Target, a RES domain-containing protein from Flavobacteriaceae: MKVYRITTAKYAKELIASGAPNRWNEENQYVVYAAESRALAVLEMVAHRSAKMRKDDFKILTIHLPEAKKFMEEIPEHGLPPNWRTVKAYDQLQRLGSQWYRTKSKLALRIPSVLVDGEYNYMVNTVHPDFTEHVRLESSEDFRWDPRLL

Starting 94-residue minibinder: LDLEELVKGEAFEVKKNPDGTVSVKALFLLTENIDDAEYQEDIAYQAVDLIREELRKNYGVTDDSTVIHAEFKVKAPSGKIYRGQNNFYLKSQQ

Computed backbone of the complex, before any changes:
């Protein structure tokens, strides 16, 4: 399957995780986030509002993930607390993501998007034994921001 | 802030594994204190590039398909430690 990530052009040659905390991971958990579509990847970047959006050149990455169930764990939205979209739920979401990460149960985790109902993002554990063989950066294409999004 | 020289190598511990992979433990120094979380990505990529340089120059690791298992620390002047752990090929892939 294909998933999409927007990143600064200087980092577009590979998938390196910084260990920065996010909604679904704690600090020092080496994961990469990608969206199920290019449009969702754009929305996630706009919502992030990085100062780099005005300074850096960007590329959109097409990433290959293996589709077999042995590589993919899923978190269904219906199993989440009602407030899961709010910052108050971050510790609950980080516990779910951390359990997947620390156990190395599956290479990837399919998570609901907070931005678009019924759409999904993917987390990839870059320290999972299956990462280097089964996760590929398929392409890196120039991405230009519409000025109205800046 | 000079993003190209944020991270400098301090110490490297290199092990060539029987399966053909290479394990690295590295210590880097951060040239100045950083308060912005978005620079954590810059730190990680610079550390990875420095590990590749060190392996090529000083450890005879030259096969582009070699898998590197890297763990590293980047110490800021303040004493703050940024940790990294990544698996990557000796040559970046597009």
């Amino acid at each position: 399957m294909k998933v999409y990530r927007i990143t600064t052009a200087k980092y577009a040659k590979e998938l390196i995780a910084s260990g920065a905390p996010n909604r679904w991971n704690e600090e020092n958990q080496y994961v990469v986030y990608a969206a199920e579509s290019r449009a969702l990847a754009v929305l996630e970047m706009v919502a992030h509002r990085s100062a780099k959006m005005r300074k850096d050149d960007f590329k959109i990455l097409t990433i290959h993930l293996p589709e077999a169930k042995k590589f993919m764990e899923e978190i269904p939205e219906h199993g989440l607390p009602p407030n899961w979209r709010t910052v108050k739920a971050y510790d609950q979401l980080q516990r779910l993501g951390s359990q997947w990460y620390r156990t190395k149960s599956k290479l990837a985790l399919r998570i609901p998007s907070v931005l678009v109902d019924g759409e999904y993002n993917y987390m990839v554990n870059t320290v999972h034994p299956d990462f280097t063989e089964h996760v590929r950066l398929e392409s890196s294409e120039d991405f230009r921001w519409d000025p109205r999004l800046l | 802030l000079d993003l190209e020289e944020l991270v400098k190598g301090e110490a490297f511990e290199v092990k060539k594994n029987p399966d053909g992979t290479v394990s690295v433990k590295a210590l880097f120094l951060l040239t100045e204190n950083i308060d912005d979380a978005e620079y954590q990505e810059d730190i990680a990529y610079q550390a990875v590039d420095l590990i590749r340089e060190e392996l090529r120059k000083n450890y005879g690791v030259t096969d582009d398909s070699t898998v590197i298992h890297a763990e590293f620390k980047v110490k800021a002047p303040s004493g703050k430690i940024y940790r990294g752990q990544n698996n990557f090929y000796l040559k970046s892939q597009q």

The site centres on a target loop running from Lys10 to Ala20, which mixes charged side chains with the hydrophobic Ile16. The binder lays its first helix against this loop, while its fourth strand runs past target Tyr30, Thr126, Val127 and Thr132. All structures and binding effects described here are computed, not measured.

Each round starts from the parent, the best design so far. Replacements are always in the binder, and target residues are labelled as such.

## Round 1: Tyr45His

Tyr45, on the first helix, packs against target Tyr11, Glu14 and Ile16 and hydrogen bonds to their backbone. Histidine here is predicted to be neutral, so the parent stays. The smaller ring loses the hydrogen bonds but still rests on target Tyr11 and Ile16, which suggests that this packing matters more.

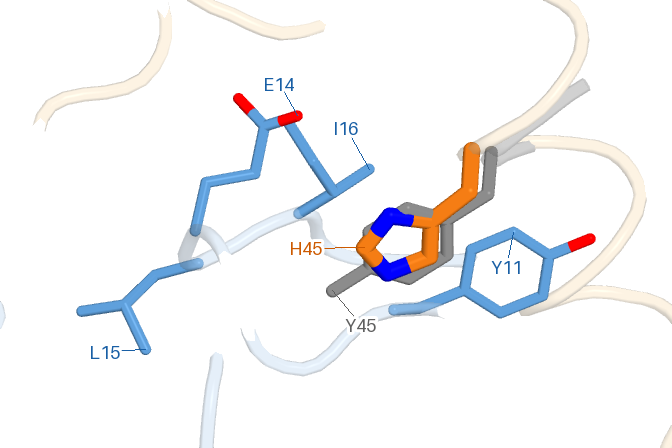
Tyr45His beside target Tyr11, Glu14 and Ile16, with the old side chain gray, the new one orange and target residues blue. Throughout, dashed lines are the polar contacts of just the one model drawn; the text goes by what most predictions agree on, which may be fewer bonds.

## Round 2: Leu3Phe

Leu3 sits in a loop without a steady target contact. Computed binding holds level, and the replacement is not kept. Phenylalanine finds no lasting partner either.

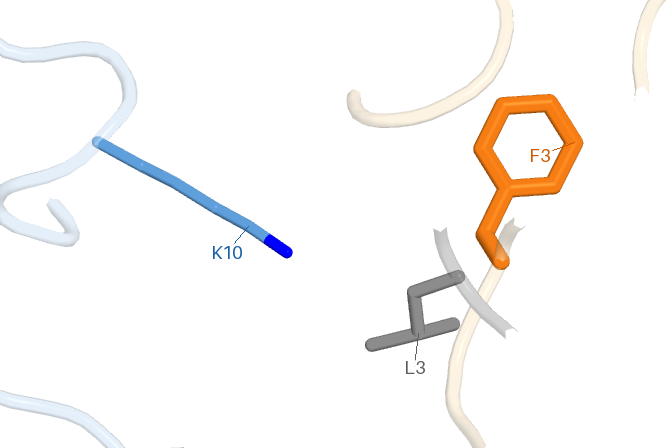
Leu3Phe with target Lys10.

## Round 3: Tyr45Met, Gly84Asp, Gln85His, Gln94Arg

Alongside Tyr45, this round changes two residues of the fourth strand: Gly84, whose backbone hydrogen bonds to target Tyr30, and Gln85, which lies against target Tyr30 and Val127. Gln94, at the binder's end, touches target Lys13.

Computed binding goes down sharply, and the set is discarded. No reliable complex is modelled. Adding a charged side chain at a contacting glycine could disturb the strand, but the four effects cannot be separated.

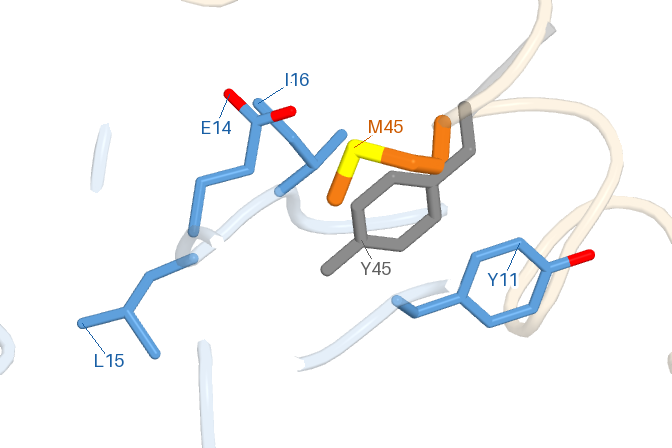
Tyr45Met, laid onto the parent's pose, near target Tyr11, Glu14 and Ile16.

## Round 4: Leu3Val, Arg52Tyr, Phe88Arg, Ser92Lys

Leu3 is away from the interface. Helix residue Arg52 forms a salt bridge with target Glu14, strand residue Phe88 covers target Ile16, and loop residue Ser92 touches target Lys13 and Glu14.

The combination is predicted to be strongly deleterious, leaving the parent in place. Its binding pose is uncertain. Losing a charge pair and putting a charge against hydrophobic target Ile16 are both plausible causes.

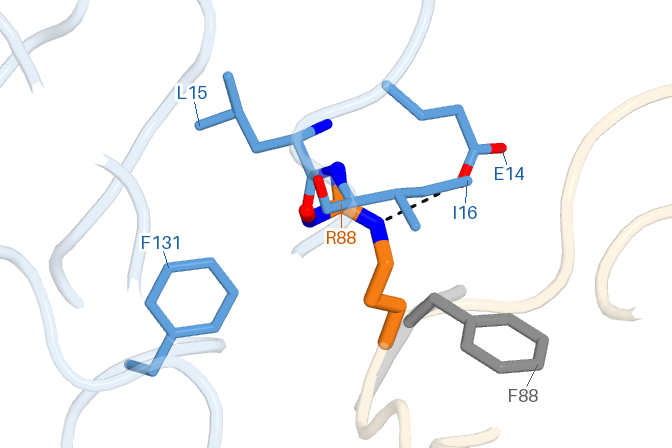
Phe88Arg near target Glu14, Leu15, Ile16 and Phe131.

## Round 5: Arg52Phe

Here Arg52, which pairs with target Glu14 while also lying near the like-charged target Lys13, changes alone. Computed binding goes far down, and phenylalanine is rejected. There is no dependable pose to inspect, but a nonpolar ring cannot compensate a carboxylate, so the salt bridge is probably important. The same loss could explain round 4.

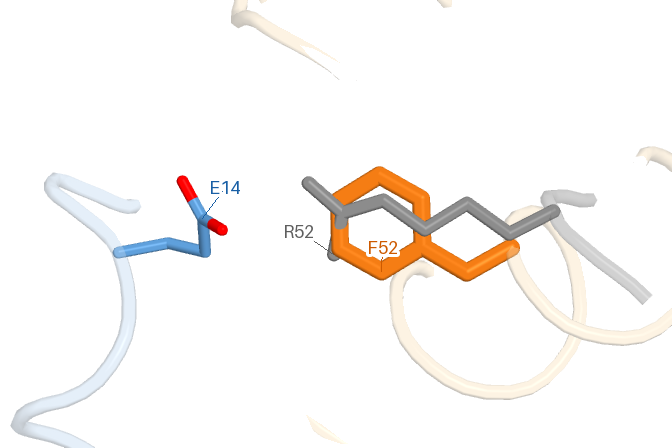
Arg52Phe opposite target Glu14.

## Round 6: Leu3Trp, Ala44Phe, Val48Arg, Asn87Ser

Leu3 has no steady partner, and Ala44 only grazes target Ile16, Ala17 and Ser18. Val48 rests on target Ile16, while Asn87 hydrogen bonds to the backbone of target Thr126.

These replacements are predicted to be highly deleterious together and are dropped. The binder has no convincing placement. Phe44 may crowd the target loop, and Arg48 may suit target Ile16 poorly, though neither is tested alone.

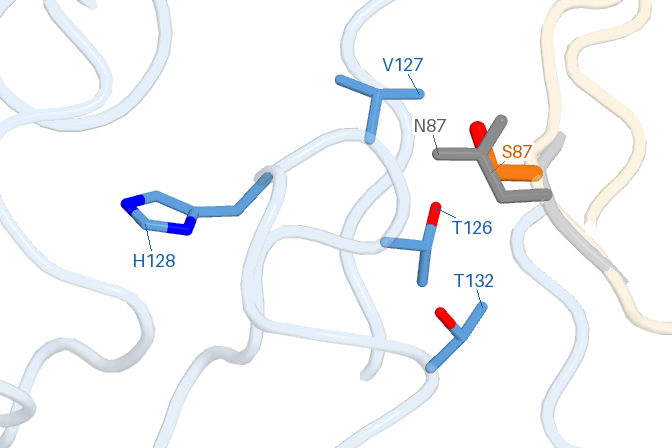
Asn87Ser near target Thr126, Val127, His128 and Thr132.

## Round 7: Ala44Tyr, Tyr45Arg, Asp49Thr, Asn87Phe

Ala44 and Tyr45 face the loop around target Ile16, Asp49 forms a salt bridge with target Lys13, and Asn87 bonds to the backbone of target Thr126.

Computed binding goes down steeply, so the parent remains. Again the complex cannot be modelled with confidence. Like round 6, this set puts a large ring at position 44 and removes Asn87, making both changes suspects.

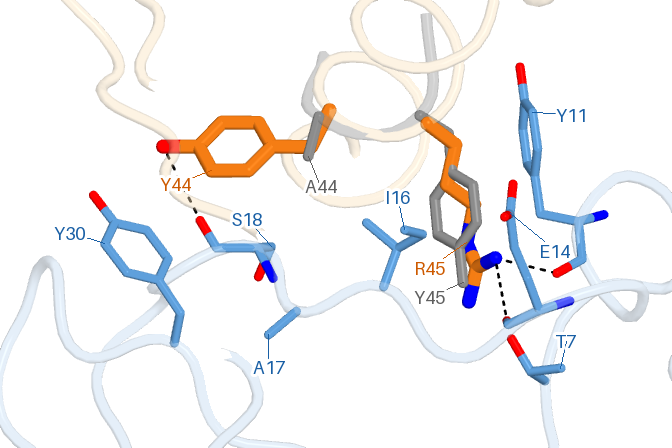
Tyr45Arg and Ala44Tyr near target Tyr11, Glu14, Ile16, Ala17 and Ser18.

## Round 8: Leu3Ala, Asp42Gly, Val48Leu, Gln94Ile

Besides the noncontacting Leu3, this round changes Asp42, which pairs with target Lys10 and Lys52 and hydrogen bonds to target Tyr11. Val48 and Gln94 touch target Ile16 and Lys13, respectively.

The net effect is predicted to be neutral, and nothing is carried forward. Gly42 gives up the salt bridges, Leu48 stays on target Ile16, and Ile94 extends its packing to target Leu137, Ser139 and Ser140. Either the Asp42 interactions contribute little or the new contacts offset their loss.

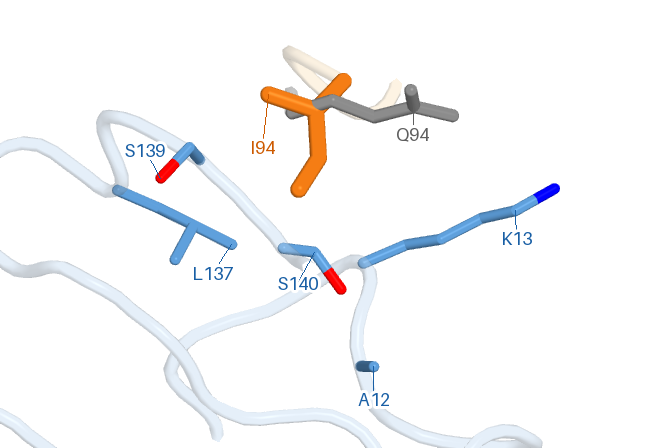
Gln94Ile near target Lys13, Leu137, Ser139 and Ser140.

## Round 9: Gln40Arg

Gln40, on the first helix, leans on target Ala20. Computed binding goes up, and this variant becomes the parent.

Arg40 forms a salt bridge with target Glu27 and hydrogen bonds to target Asn28 and the backbone of target Ser18. Its length and positively charged tip probably help it reach partners that glutamine leaves unused.

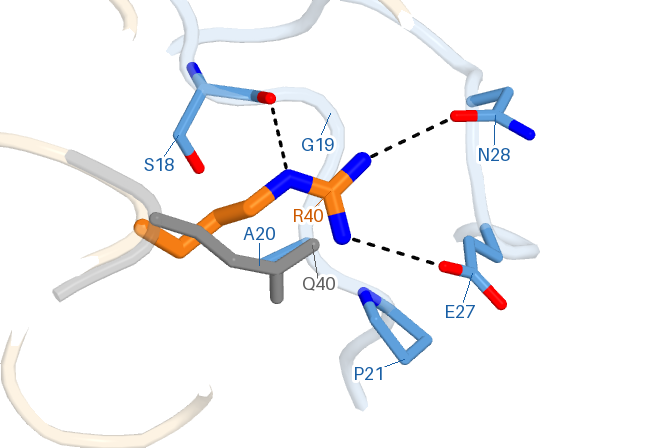
Gln40Arg among target Ser18, Ala20, Glu27 and Asn28.

## Round 10: Glu10Gln, Glu41Phe, Tyr45His, Ser92Pro

Glu10, on the first strand, makes no steady contact, whereas Glu41 pairs with target Arg5. Tyr45 still lies on target Tyr11, Glu14 and Ile16, and Ser92 touches target Lys13.

The set is predicted to be beneficial, and all four replacements enter the parent. Gln10 remains off the interface, Phe41 lies against target Ser18, His45 against target Tyr11 and Ile16, and Pro92 against target Glu14. Binder Gln46 and Asn86 gain hydrogen bonds to target Tyr11 and Thr126, respectively, while Asp49 loses its salt bridge.

A better overall fit may outweigh the lost charge pairs. Tyr45His alone was neutral in round 1, so the gain probably involves the other replacements, but none can be singled out.

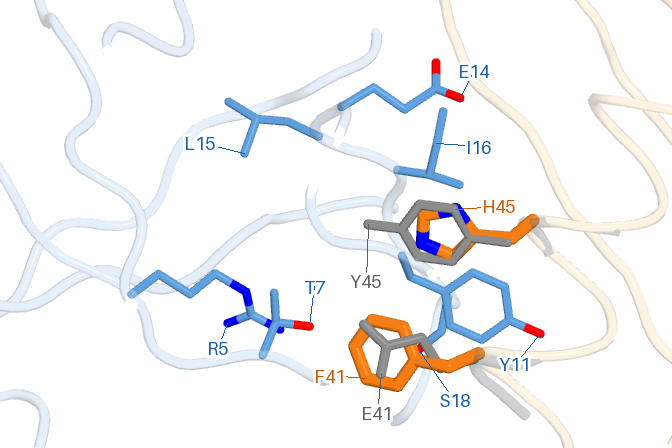
Tyr45His and Glu41Phe near target Arg5, Tyr11, Ile16 and Ser18.

## Round 11: Thr31Ser

Thr31 lies in a loop clear of the target. The prediction is neutral, and the parent keeps threonine. Serine makes no steady contact either, so the missing methyl group probably matters little.

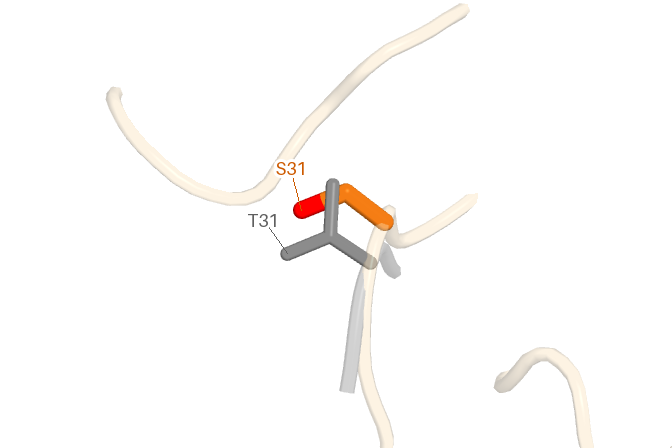
Thr31Ser, with no target residue close enough to draw.

## Round 12: Glu5Ala

Glu5 is another loop residue without a lasting target partner. Computed binding stays about the same, and the parent is retained. Alanine also remains off the interface, suggesting that this charge is dispensable.

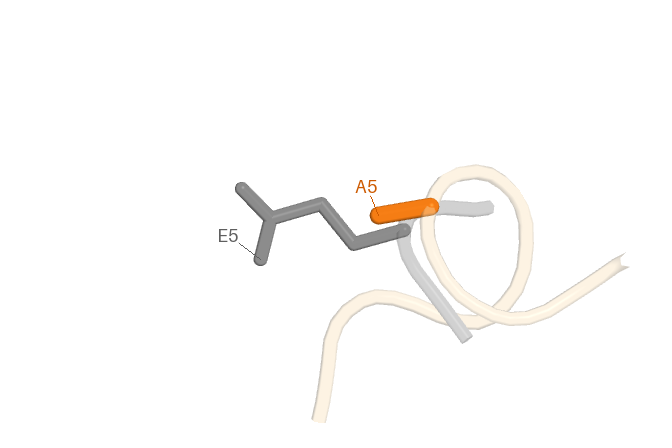
Glu5Ala, with no target residue in drawing range.

## Round 13: Gln10Asn, Arg40Ala, Gln85Arg, Pro92Arg

Gln10 has no steady partner, while Arg40 engages target Ser18 through Ala20, Glu27 and Asn28. Gln85 lies on target Tyr30 and Val127, and Pro92 on target Glu14.

Computed binding goes down, and the set is not adopted. Ala40 only brushes target Ser18. Arg85 and Arg92 still pack on the target but bring positive charges near target Lys104 and Lys13, respectively. Repulsion and lost contact at position 40 may both contribute.

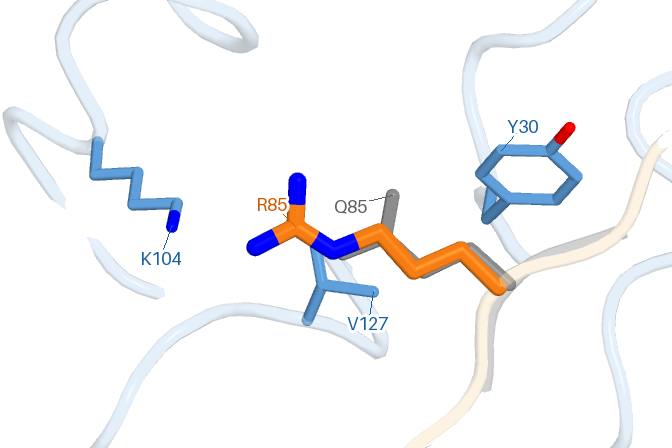
Gln85Arg near target Tyr30, Lys104 and Val127.

## Round 14: Arg40Leu

This time Arg40 changes alone, putting its bonds to target Ser18, Gly19, Glu27 and Asn28 in question. Leucine is predicted to be neutral, and arginine stays.

Leu40 keeps only the packing on target Ala20. The polar network is therefore not essential in this parent, despite round 9. Hydrophobic contact may serve equally well, though the contacts alone do not explain the tie.

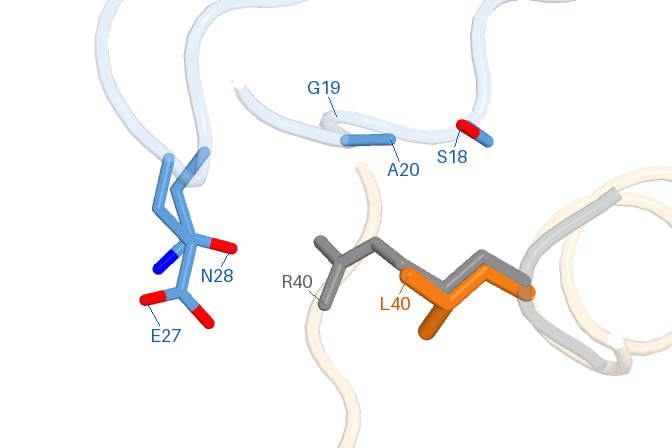
Arg40Leu among target Ser18, Gly19, Ala20, Glu27 and Asn28.

## Round 15: Glu38Ser, Arg52His, Gly84Asn, Gln85His

Loop residue Glu38 touches target Lys52, and binder Arg52 pairs with target Glu14. Gly84 now just skims target Tyr30, while Gln85 rests on target Tyr30 and Val127.

Computed binding goes down heavily, and the variant is set aside. No trustworthy pose emerges. Losing Arg52 might suffice, as in round 5, but positions 84 and 85 also changed together in round 3.

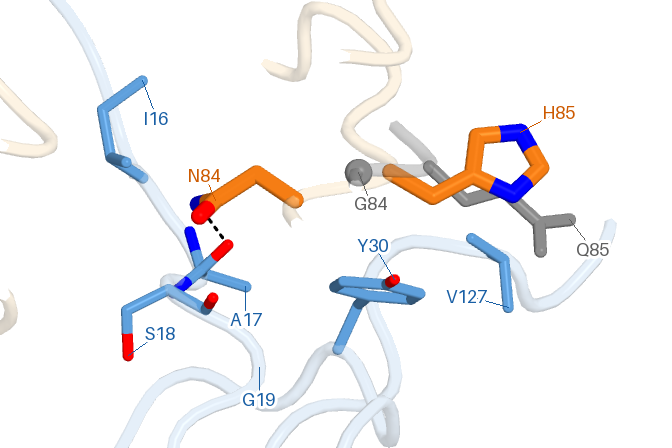
Gln85His and Gly84Asn near target Ile16, Ala17, Tyr30 and Val127.

## Round 16: Val67Leu

Val67, on the third strand, packs against target Thr132. The replacement is predicted to be neutral and is not kept. Leucine makes the same contact, and although a few contacts elsewhere disappear, either aliphatic side chain seems adequate.

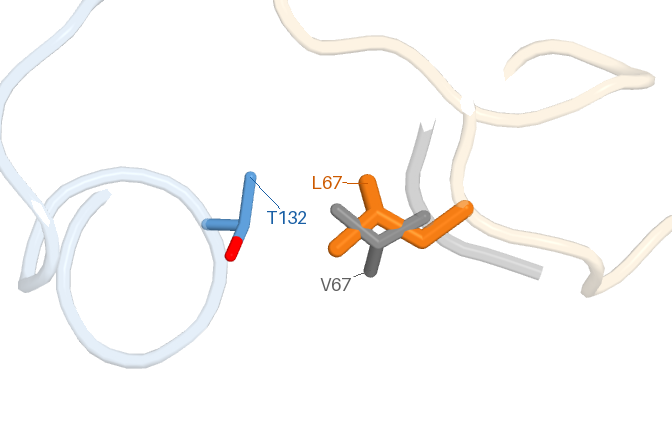
Val67Leu beside target Thr132.

## What this target wants

The best design comes from round 10 and carries Glu10Gln, Gln40Arg, Glu41Phe, Tyr45His and Ser92Pro. Its interface is modelled confidently, and its predicted binding is far better than at the start.

Final sequence: LDLEELVKGQAFEVKKNPDGTVSVKALFLLTENIDDAEYRFDIAHQAVDLIREELRKNYGVTDDSTVIHAEFKVKAPSGKIYRGQNNFYLKPQQ

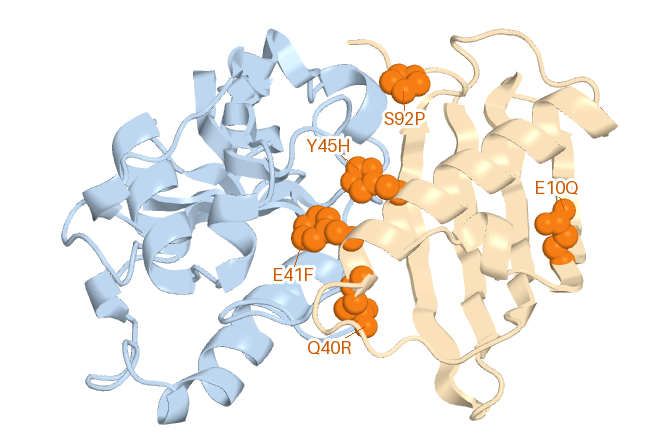
The final complex, with the target pale blue, the binder pale orange and side chains that differ from the start as orange spheres.

The predictions most clearly favor keeping Arg52 opposite target Glu14. Around target Ile16, they favor a tyrosine or histidine ring at 45, an aliphatic residue at 48 and Phe88, although the last two preferences rest on combined replacements. At 40, arginine reaching target Glu27 improves on glutamine, and leucine on target Ala20 does about as well as arginine. Phe41 and Pro92 are supported only as part of a set.

The fourth strand supplies the other side of the modelled interface, with Arg83 and Gln85 at target Tyr30, Asn86 and Asn87 at target Thr126, and Tyr89 at target Thr132. Valine or leucine fits at 67, and the replacements tested alone at 3, 5 and 31 make little predicted difference.

Above all, the predictions argue against removing Arg52. More tentatively, they disfavor large rings at 44, charged side chains against target Ile16, replacing Gly84 or Asn87, and adding positive charges at 85 and 92 beside the target's lysines.